The starting design was a 92-residue minibinder set against an HTH lysR-type domain-containing protein from Enterobacteriaceae.

Target sequence: MTTSRLHSLDIRLLRAFAVVAEENNISRAAQRLFISQPPLTRHIRHLEAQLGVTLFQRHSKGLILTDAGREVLEMIQPLLVLQNARWRH

Starting design: MELNEDSELVKAVIRFLELLLRFRLKRNGLTVVESSREVFKDIIIYKFETNNGTKYVARLYVKDGKLNVEYYVIDNKGVRYDLFYITLPLSN

Predicted starting complex, target first:
């Protein structure tokens, strides 16, 4: 089960990542996604493992994007738009 | 619909994969020494060969109204390792 996650990149994980990046706060992102914080944290870690990159880092002002995270966010925006990601209304 | 390398979705996918490739190559100290793109009616194949003989391959095709993307690596011994697979519905 868990190893199959490394072969299938779920677009919903990319969407969750984008929401966390917009909020800079995992709790607010979880509220916006209608899930609790622990599963959201696991989704982000799963995505980082699938992509082979670290997307966020801890900072004194909360959770912030790494340089790689900013580049990934920029590159996935067209994908999310073309996939009709309704949560961005 | 016919797979087209100029479609906005295909371009977005390829730019995303190229970004991920850049991260992987930097982390492993590798460089691309050759790249190619082969466009067929039903399939587009992107290949990036690195300086140690490793090849990164993106194979794109349409099935059941969805864009399917296979992303994998072939190491210098010829062994294939799948990196990930994406399925994206085509918009109307």
């Amino acid at each position: 089960m868990t190893t199959s996650r490394l072969h299938s990149l779920d677009i919903r994980l990319l969407r969750a990542f984008a929401v966390v990046a917009e909020e800079n706060n995992i709790s607010r992102a979880a509220q916006r996604l209608f899930i609790s914080q622990p599963p959201l944290t696991r989704h982000i870690r799963h995505l980082e493992a699938q992509l082979g990159v670290t997307l966020f880092q801890r900072h004194s002002k909360g959770l912030i994007l790494t340089d790689a995270g900013r580049e990934v966010l920029e590159m996935i925006q067209p994908l999310l738009v073309l996939q009709n990601a309704r949560w961005r209304h | 619909m016919e797979l087209n390398e100029d479609s906005e979705l295909v371009k977005a996918v390829i730019r995303f994969l190229e970004l991920l490739l850049r991260f992987r190559l930097k982390r492993n100290g590798l460089t691309v020494v050759e790249s190619s793109r082969e466009v067929f009616k039903d399939i587009i194949i992107y290949k990036f060969e690195t300086n140690n003989g490793t090849k990164y391959v993106a194979r794109l095709y349409v099935k059941d109204g969805k864009l399917n993307v296979e992303y994998y690596v072939i190491d210098n011994k010829g062994v294939r390792y799948d990196l990930f697979y994406i399925t994206l519905p085509l918009s109307n």

The binder's first helix lay across a largely hydrophobic surface that included the target's Leu51, Val53, Val72, Met75, Leu79 and Leu82. Its fifth strand made backbone hydrogen bonds with the target's His7 and Leu9 and reached as far as target Gln83. All structures were computed, and each effect was read from a comparison of predicted interface scores, so nothing here was measured. Every step made one change to the binder in the best design so far and was judged against that design.

The first step put tyrosine in place of Phe23, a helix residue resting on the target's Val53, Ala68, Glu71 and Val72. The two designs were about level by the score, and phenylalanine stayed. Tyrosine hydrogen-bonded to Glu71 but lost Val72, perhaps an even trade of hydrophobic contact for polar.

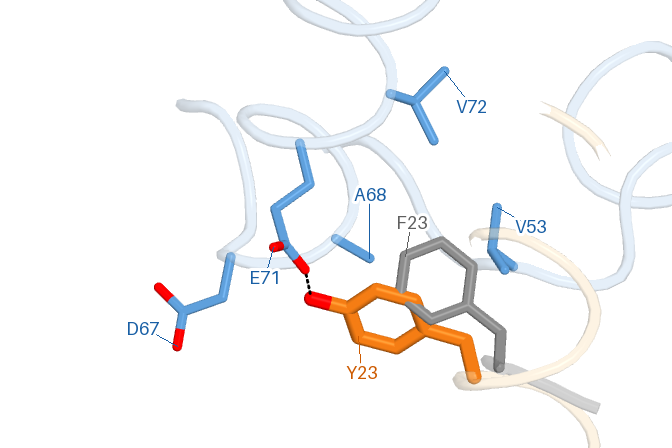
Tyrosine (new side chain, orange) in place of Phe23 (old side chain, gray), with the target's Val53, Ala68, Glu71 and Val72 in blue. Throughout, dashed lines are the polar contacts of just the one model drawn; the discussion ignores those that don't recur across predictions.

Next came threonine in place of Pro89, in the fifth strand, whose backbone hydrogen-bonded to target Gln83. This design was superior by the score, and the change was carried forward. The same bond persisted, so the contacts did not explain the gain, though threonine generally suits a strand better than proline does.

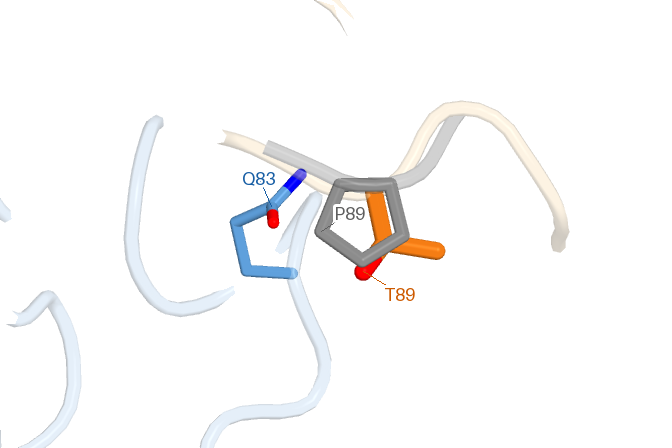
Threonine in place of Pro89, with target Gln83.

Arginine was then tried in place of Val13, a helix residue touching target Leu79. The result was far inferior, and valine was retained. The binder could no longer be placed on the target with confidence. A long, charged side chain was probably hard to accommodate beside this hydrophobic surface.

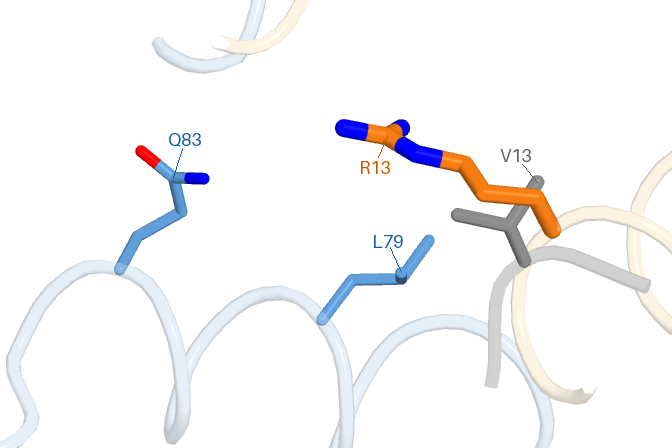
Arginine in place of Val13, with target Leu79 and Gln83.

Lysine in place of Arg15 altered a helix residue lying against target Met75. The score hardly moved, and arginine remained. Lysine made the same contact, presumably because both side chains offer a methionine a similar hydrocarbon stem.

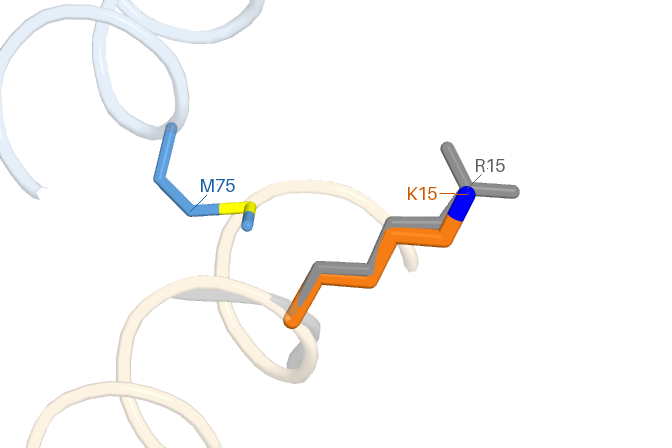
Lysine in place of Arg15, with target Met75.

Further along the helix, tyrosine was put in place of Arg27, which hydrogen-bonded to the backbone of target Gly52. The variant was inferior by the score and was set aside. Tyrosine found no lasting contact with the target, suggesting that arginine's reach and flexibility mattered for meeting this loop.

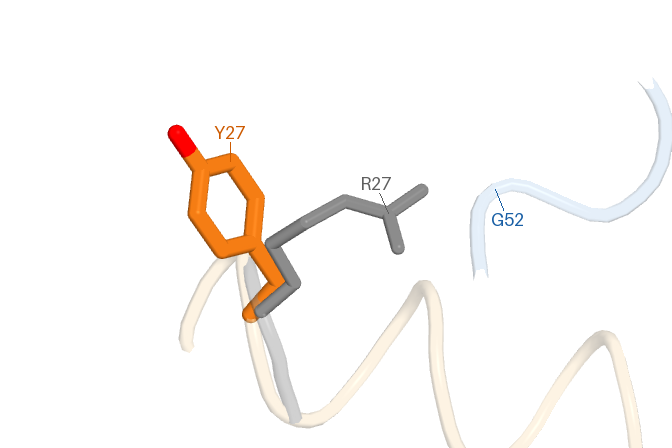
Tyrosine in place of Arg27, with target Gly52.

The following step placed leucine in place of Asp82, a strand residue that only grazed target His7. It scored as inferior, so aspartate stayed. Leucine lay against His7 and made a backbone hydrogen bond with it. These added contacts left the decline unexplained, and showed that more contact need not mean a better prediction.

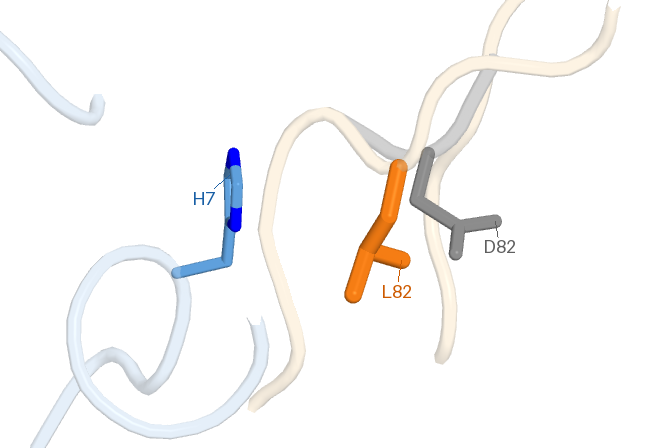
Leucine in place of Asp82, with target His7.

Phenylalanine in place of Tyr85 removed the hydroxyl from a strand residue whose backbone paired with the target's His7 and Leu9. The outcome was essentially unchanged, and tyrosine was kept. The pairing survived, as would be expected of bonds made by the main chain.

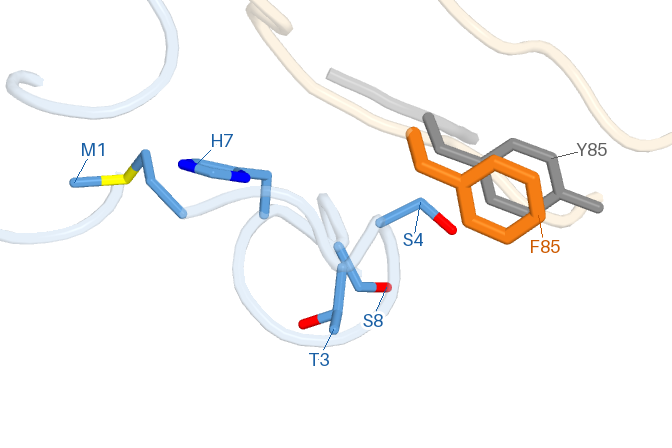
Phenylalanine in place of Tyr85, with target residues including His7 and Ser8.

Leucine was then tested in place of Phe23, which in the best design so far touched the target's Val53, Ala68 and Glu71. By the score this was superior, and leucine joined Thr89 in the design. It kept Val53 and Ala68 but no longer met Glu71, while binder Arg15 lost its contact with target Met75. A medium-sized aliphatic side chain may have fitted this hydrophobic patch more comfortably than either aromatic ring.

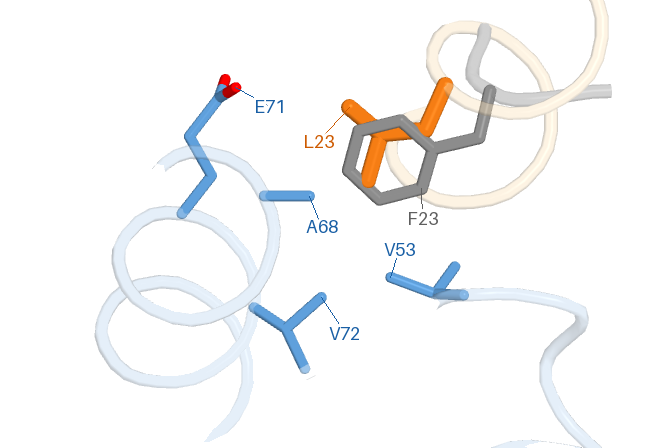
Leucine in place of Phe23, with target Val53, Ala68, Glu71 and Val72.

Asparagine in place of Asp82 removed the charge from the strand residue that brushed target His7. The score was much the same, and the change was not adopted. Asparagine leaned on the target's Arg5 and Leu6, and the charge at this position appeared to matter little.

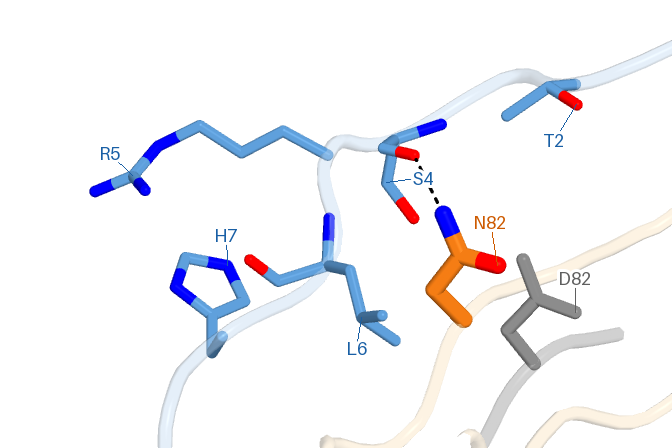
Asparagine in place of Asp82, with target residues including Arg5, Leu6 and His7.

In the same strand, leucine was put in place of Phe84, which rested on target Leu9. Neither design had a clear advantage, so phenylalanine remained. Leucine turned to the target's Gln50 and Leu51, and binder Asp82 settled against target His7. The new contacts may have compensated for the old one.

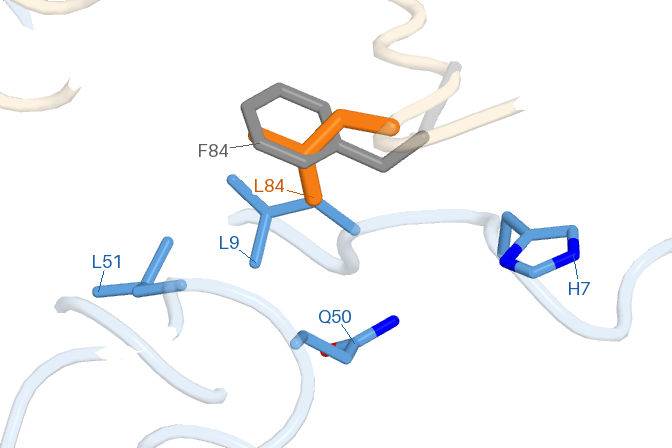
Leucine in place of Phe84, with target His7, Leu9, Gln50 and Leu51.

Arginine in place of Glu8 reversed the charge of a helix residue touching target Leu82. The variant was comparable by the score and went no further. Arginine also touched Leu82, a contact that probably depended on the carbon chain more than the charge. Elsewhere, the binder's Glu70, Asp82 and Tyr85 came to rest on target Leu6.

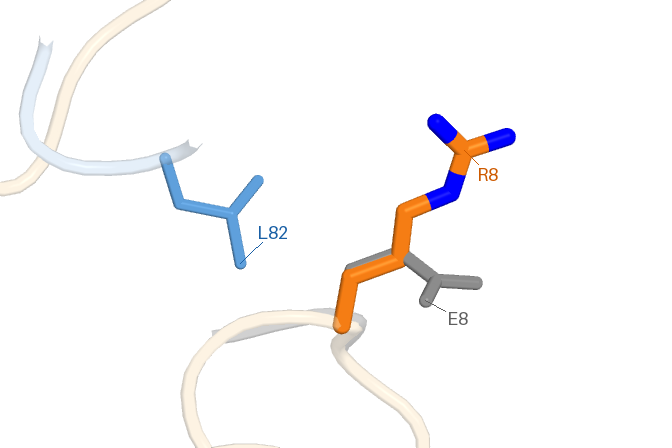
Arginine in place of Glu8, with target Leu82.

Threonine was next tried in place of the binder's Leu9, another helix residue lying on target Leu82. The score held roughly steady, and leucine stayed. Threonine only skimmed the target's Leu79, Leu82 and Gln83. Binder Leu88 took up a contact with Leu79 as binder Phe16 lost one, and the binder's Asp82 and Tyr85 met target Leu6, shifts that may have offset the shorter side chain.

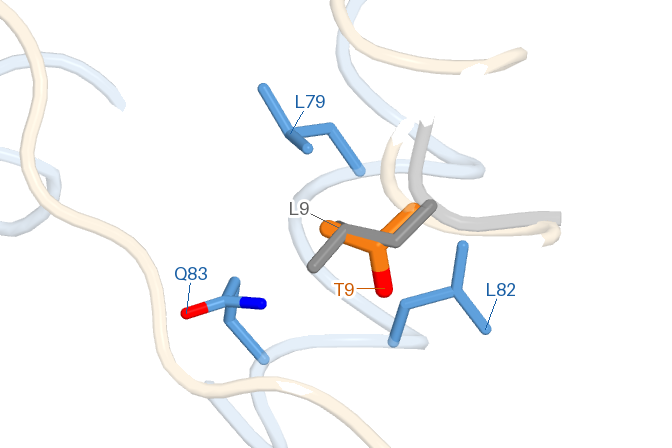
Threonine in place of binder Leu9, with target Leu79, Leu82 and Gln83.

Aspartate in place of Leu20 changed the helix residue that sat against target Leu51. This design was inferior by a wide margin and was discarded. Aspartate scarcely reached Leu51, and binder Leu23 lost target Ala68. The binder's Arg24 and Arg27 gained hydrogen bonds to the backbone of target Gln50 and Leu51, respectively, but these apparently could not repay the cost of a charge in a hydrophobic site.

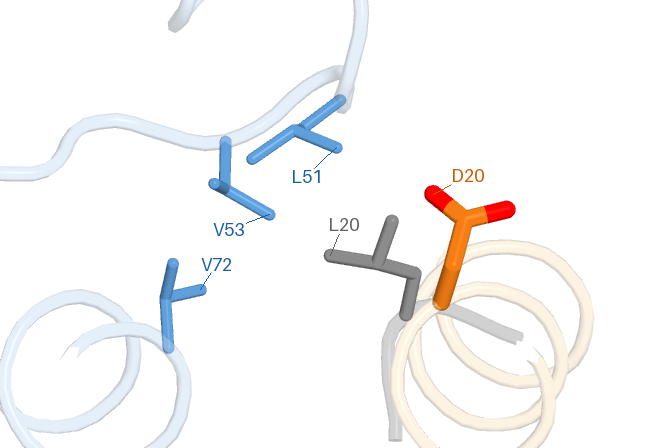
Aspartate in place of Leu20, with target Leu51, Val53 and Val72.

Tyrosine was then put in place of Leu19, a helix residue nestled against the target's Glu71, Val72 and Met75. The variant proved far inferior by the score, and leucine was retained. Tyrosine kept those contacts and hydrogen-bonded to Glu71, and binder Val13 touched target Leu79, but binder Leu23 came away from target Ala68. The larger ring may have disturbed the seating of the helix, although the contacts alone hardly accounted for so large a fall.

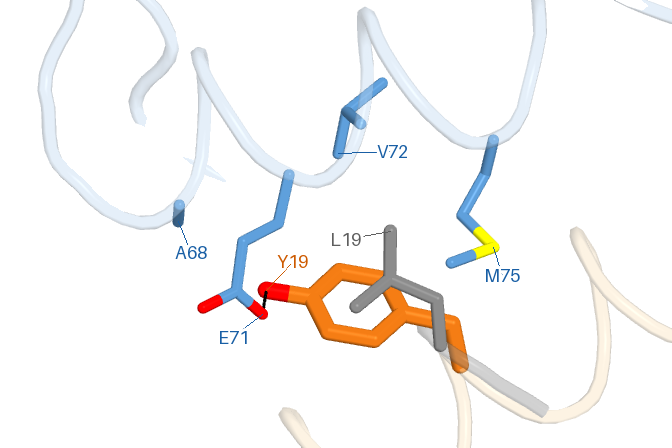
Tyrosine in place of Leu19, with target Ala68, Glu71, Val72 and Met75.

Alanine in place of Leu23 shortened the side chain covering the target's Val53 and Ala68. The score marked it as greatly inferior, and it was rejected. Alanine merely brushed target Glu71. Binder Leu19 also lost the target's Glu71 and Val72, and binder Arg27 lost its bond to target Gly52, so enough bulk at position 23 seemed necessary to hold this part of the helix in position.

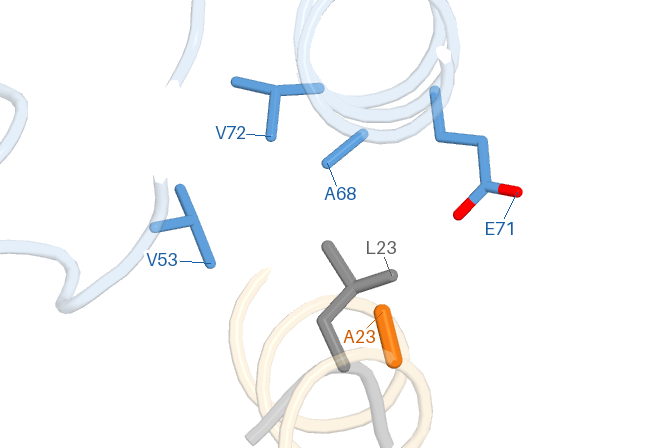
Alanine in place of Leu23, with target Val53, Ala68, Glu71 and Val72.

Alanine was also tried in place of Leu21, a helix residue with no stable contact with the target. The design came out superior by the score and became the best design so far. Alanine stayed clear of the target too, but binder Arg24 now hydrogen-bonded to the backbone of target Gln50 and Leu51. Binder Glu70 touched target Leu6, while binder Phe16 lost target Leu79. The benefit was presumably indirect, perhaps from a small adjustment in how the helix sat.

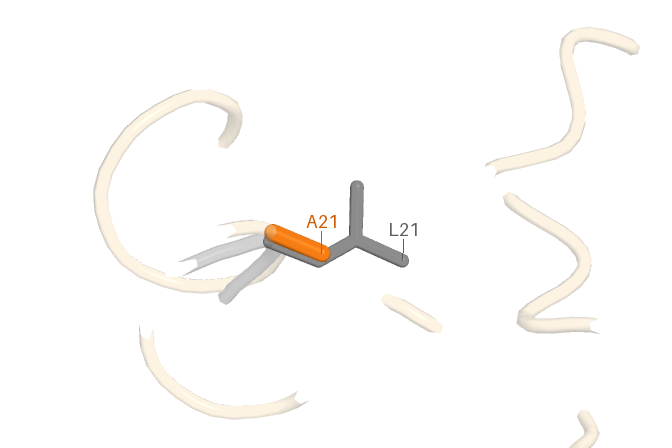
Alanine in place of Leu21, with no target residue near enough to be drawn.

Another step put alanine in place of Val13, which by then only grazed target Leu79. The score did not separate the two, and valine remained. Alanine made the same faint contact. Together with the arginine result, this suggested a position that contributed little directly but had little tolerance for a large, charged group.

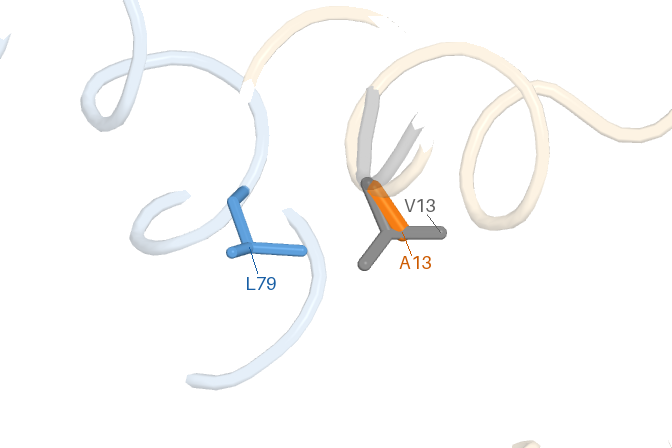
Alanine in place of Val13, with target Leu79.

Tryptophan was tested in place of Asp82, which now lay against target Leu6. The result was about even, and aspartate was kept. Tryptophan also rested on Leu6, while binder Phe16 lost target Leu9. The position evidently had room for a large side chain, so size alone could not explain the earlier decline with leucine.

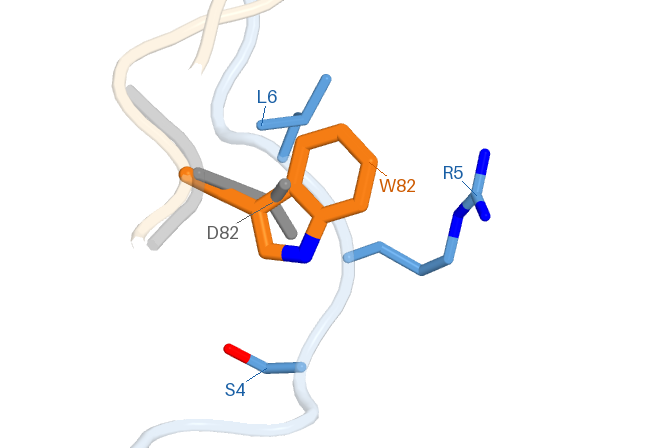
Tryptophan in place of Asp82, with target Ser4, Arg5 and Leu6.

The best design overall carried alanine in place of Leu21, leucine in place of Phe23 and threonine in place of Pro89. It was far superior to the starting design by the score, and its interface was predicted with confidence.

Final design: MELNEDSELVKAVIRFLELLARLRLKRNGLTVVESSREVFKDIIIYKFETNNGTKYVARLYVKDGKLNVEYYVIDNKGVRYDLFYITLTLSN

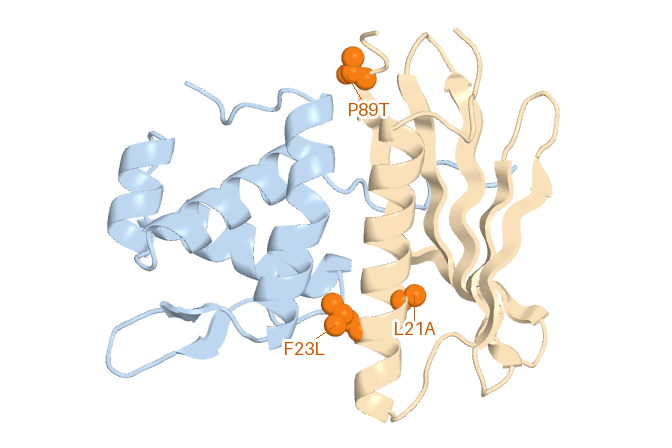
The final complex, with the target in pale blue, the binder in pale orange and the side chains that differ from the start as orange spheres.

For this target, the predictions favored a helix with a closely fitted hydrophobic face. Binder Leu19 lay on the target's Glu71, Val72 and Met75, Leu20 on target Leu51, and Leu23 on target Val53 and Ala68, and leucine was the best residue tried at each. Binder Phe16, never varied, extended that face to the target's Leu9, Leu14 and Ile76. The binder's Arg24 and Arg27 supplied long hydrogen-bond donors to the target backbone from Gln50 to Gly52, and alanine was preferred to leucine at position 21, away from the interface.

The favored designs also paired a strand with the target's His7 and Leu9 through the backbone of binder position 85, where either tyrosine or phenylalanine served. Threonine was preferred to proline at position 89, beside target Gln83. Binder positions 8, 9, 15 and 84 tolerated the alternatives tried, and position 13 accepted a small nonpolar side chain. The changes the predictions most disfavored were arginine at 13, tyrosine at 19, aspartate at 20 and alanine at 23, followed by tyrosine at 27 and leucine at 82. Keeping charge out of the hydrophobic face and matching side-chain size to it counted for more in the predictions than adding hydrogen bonds.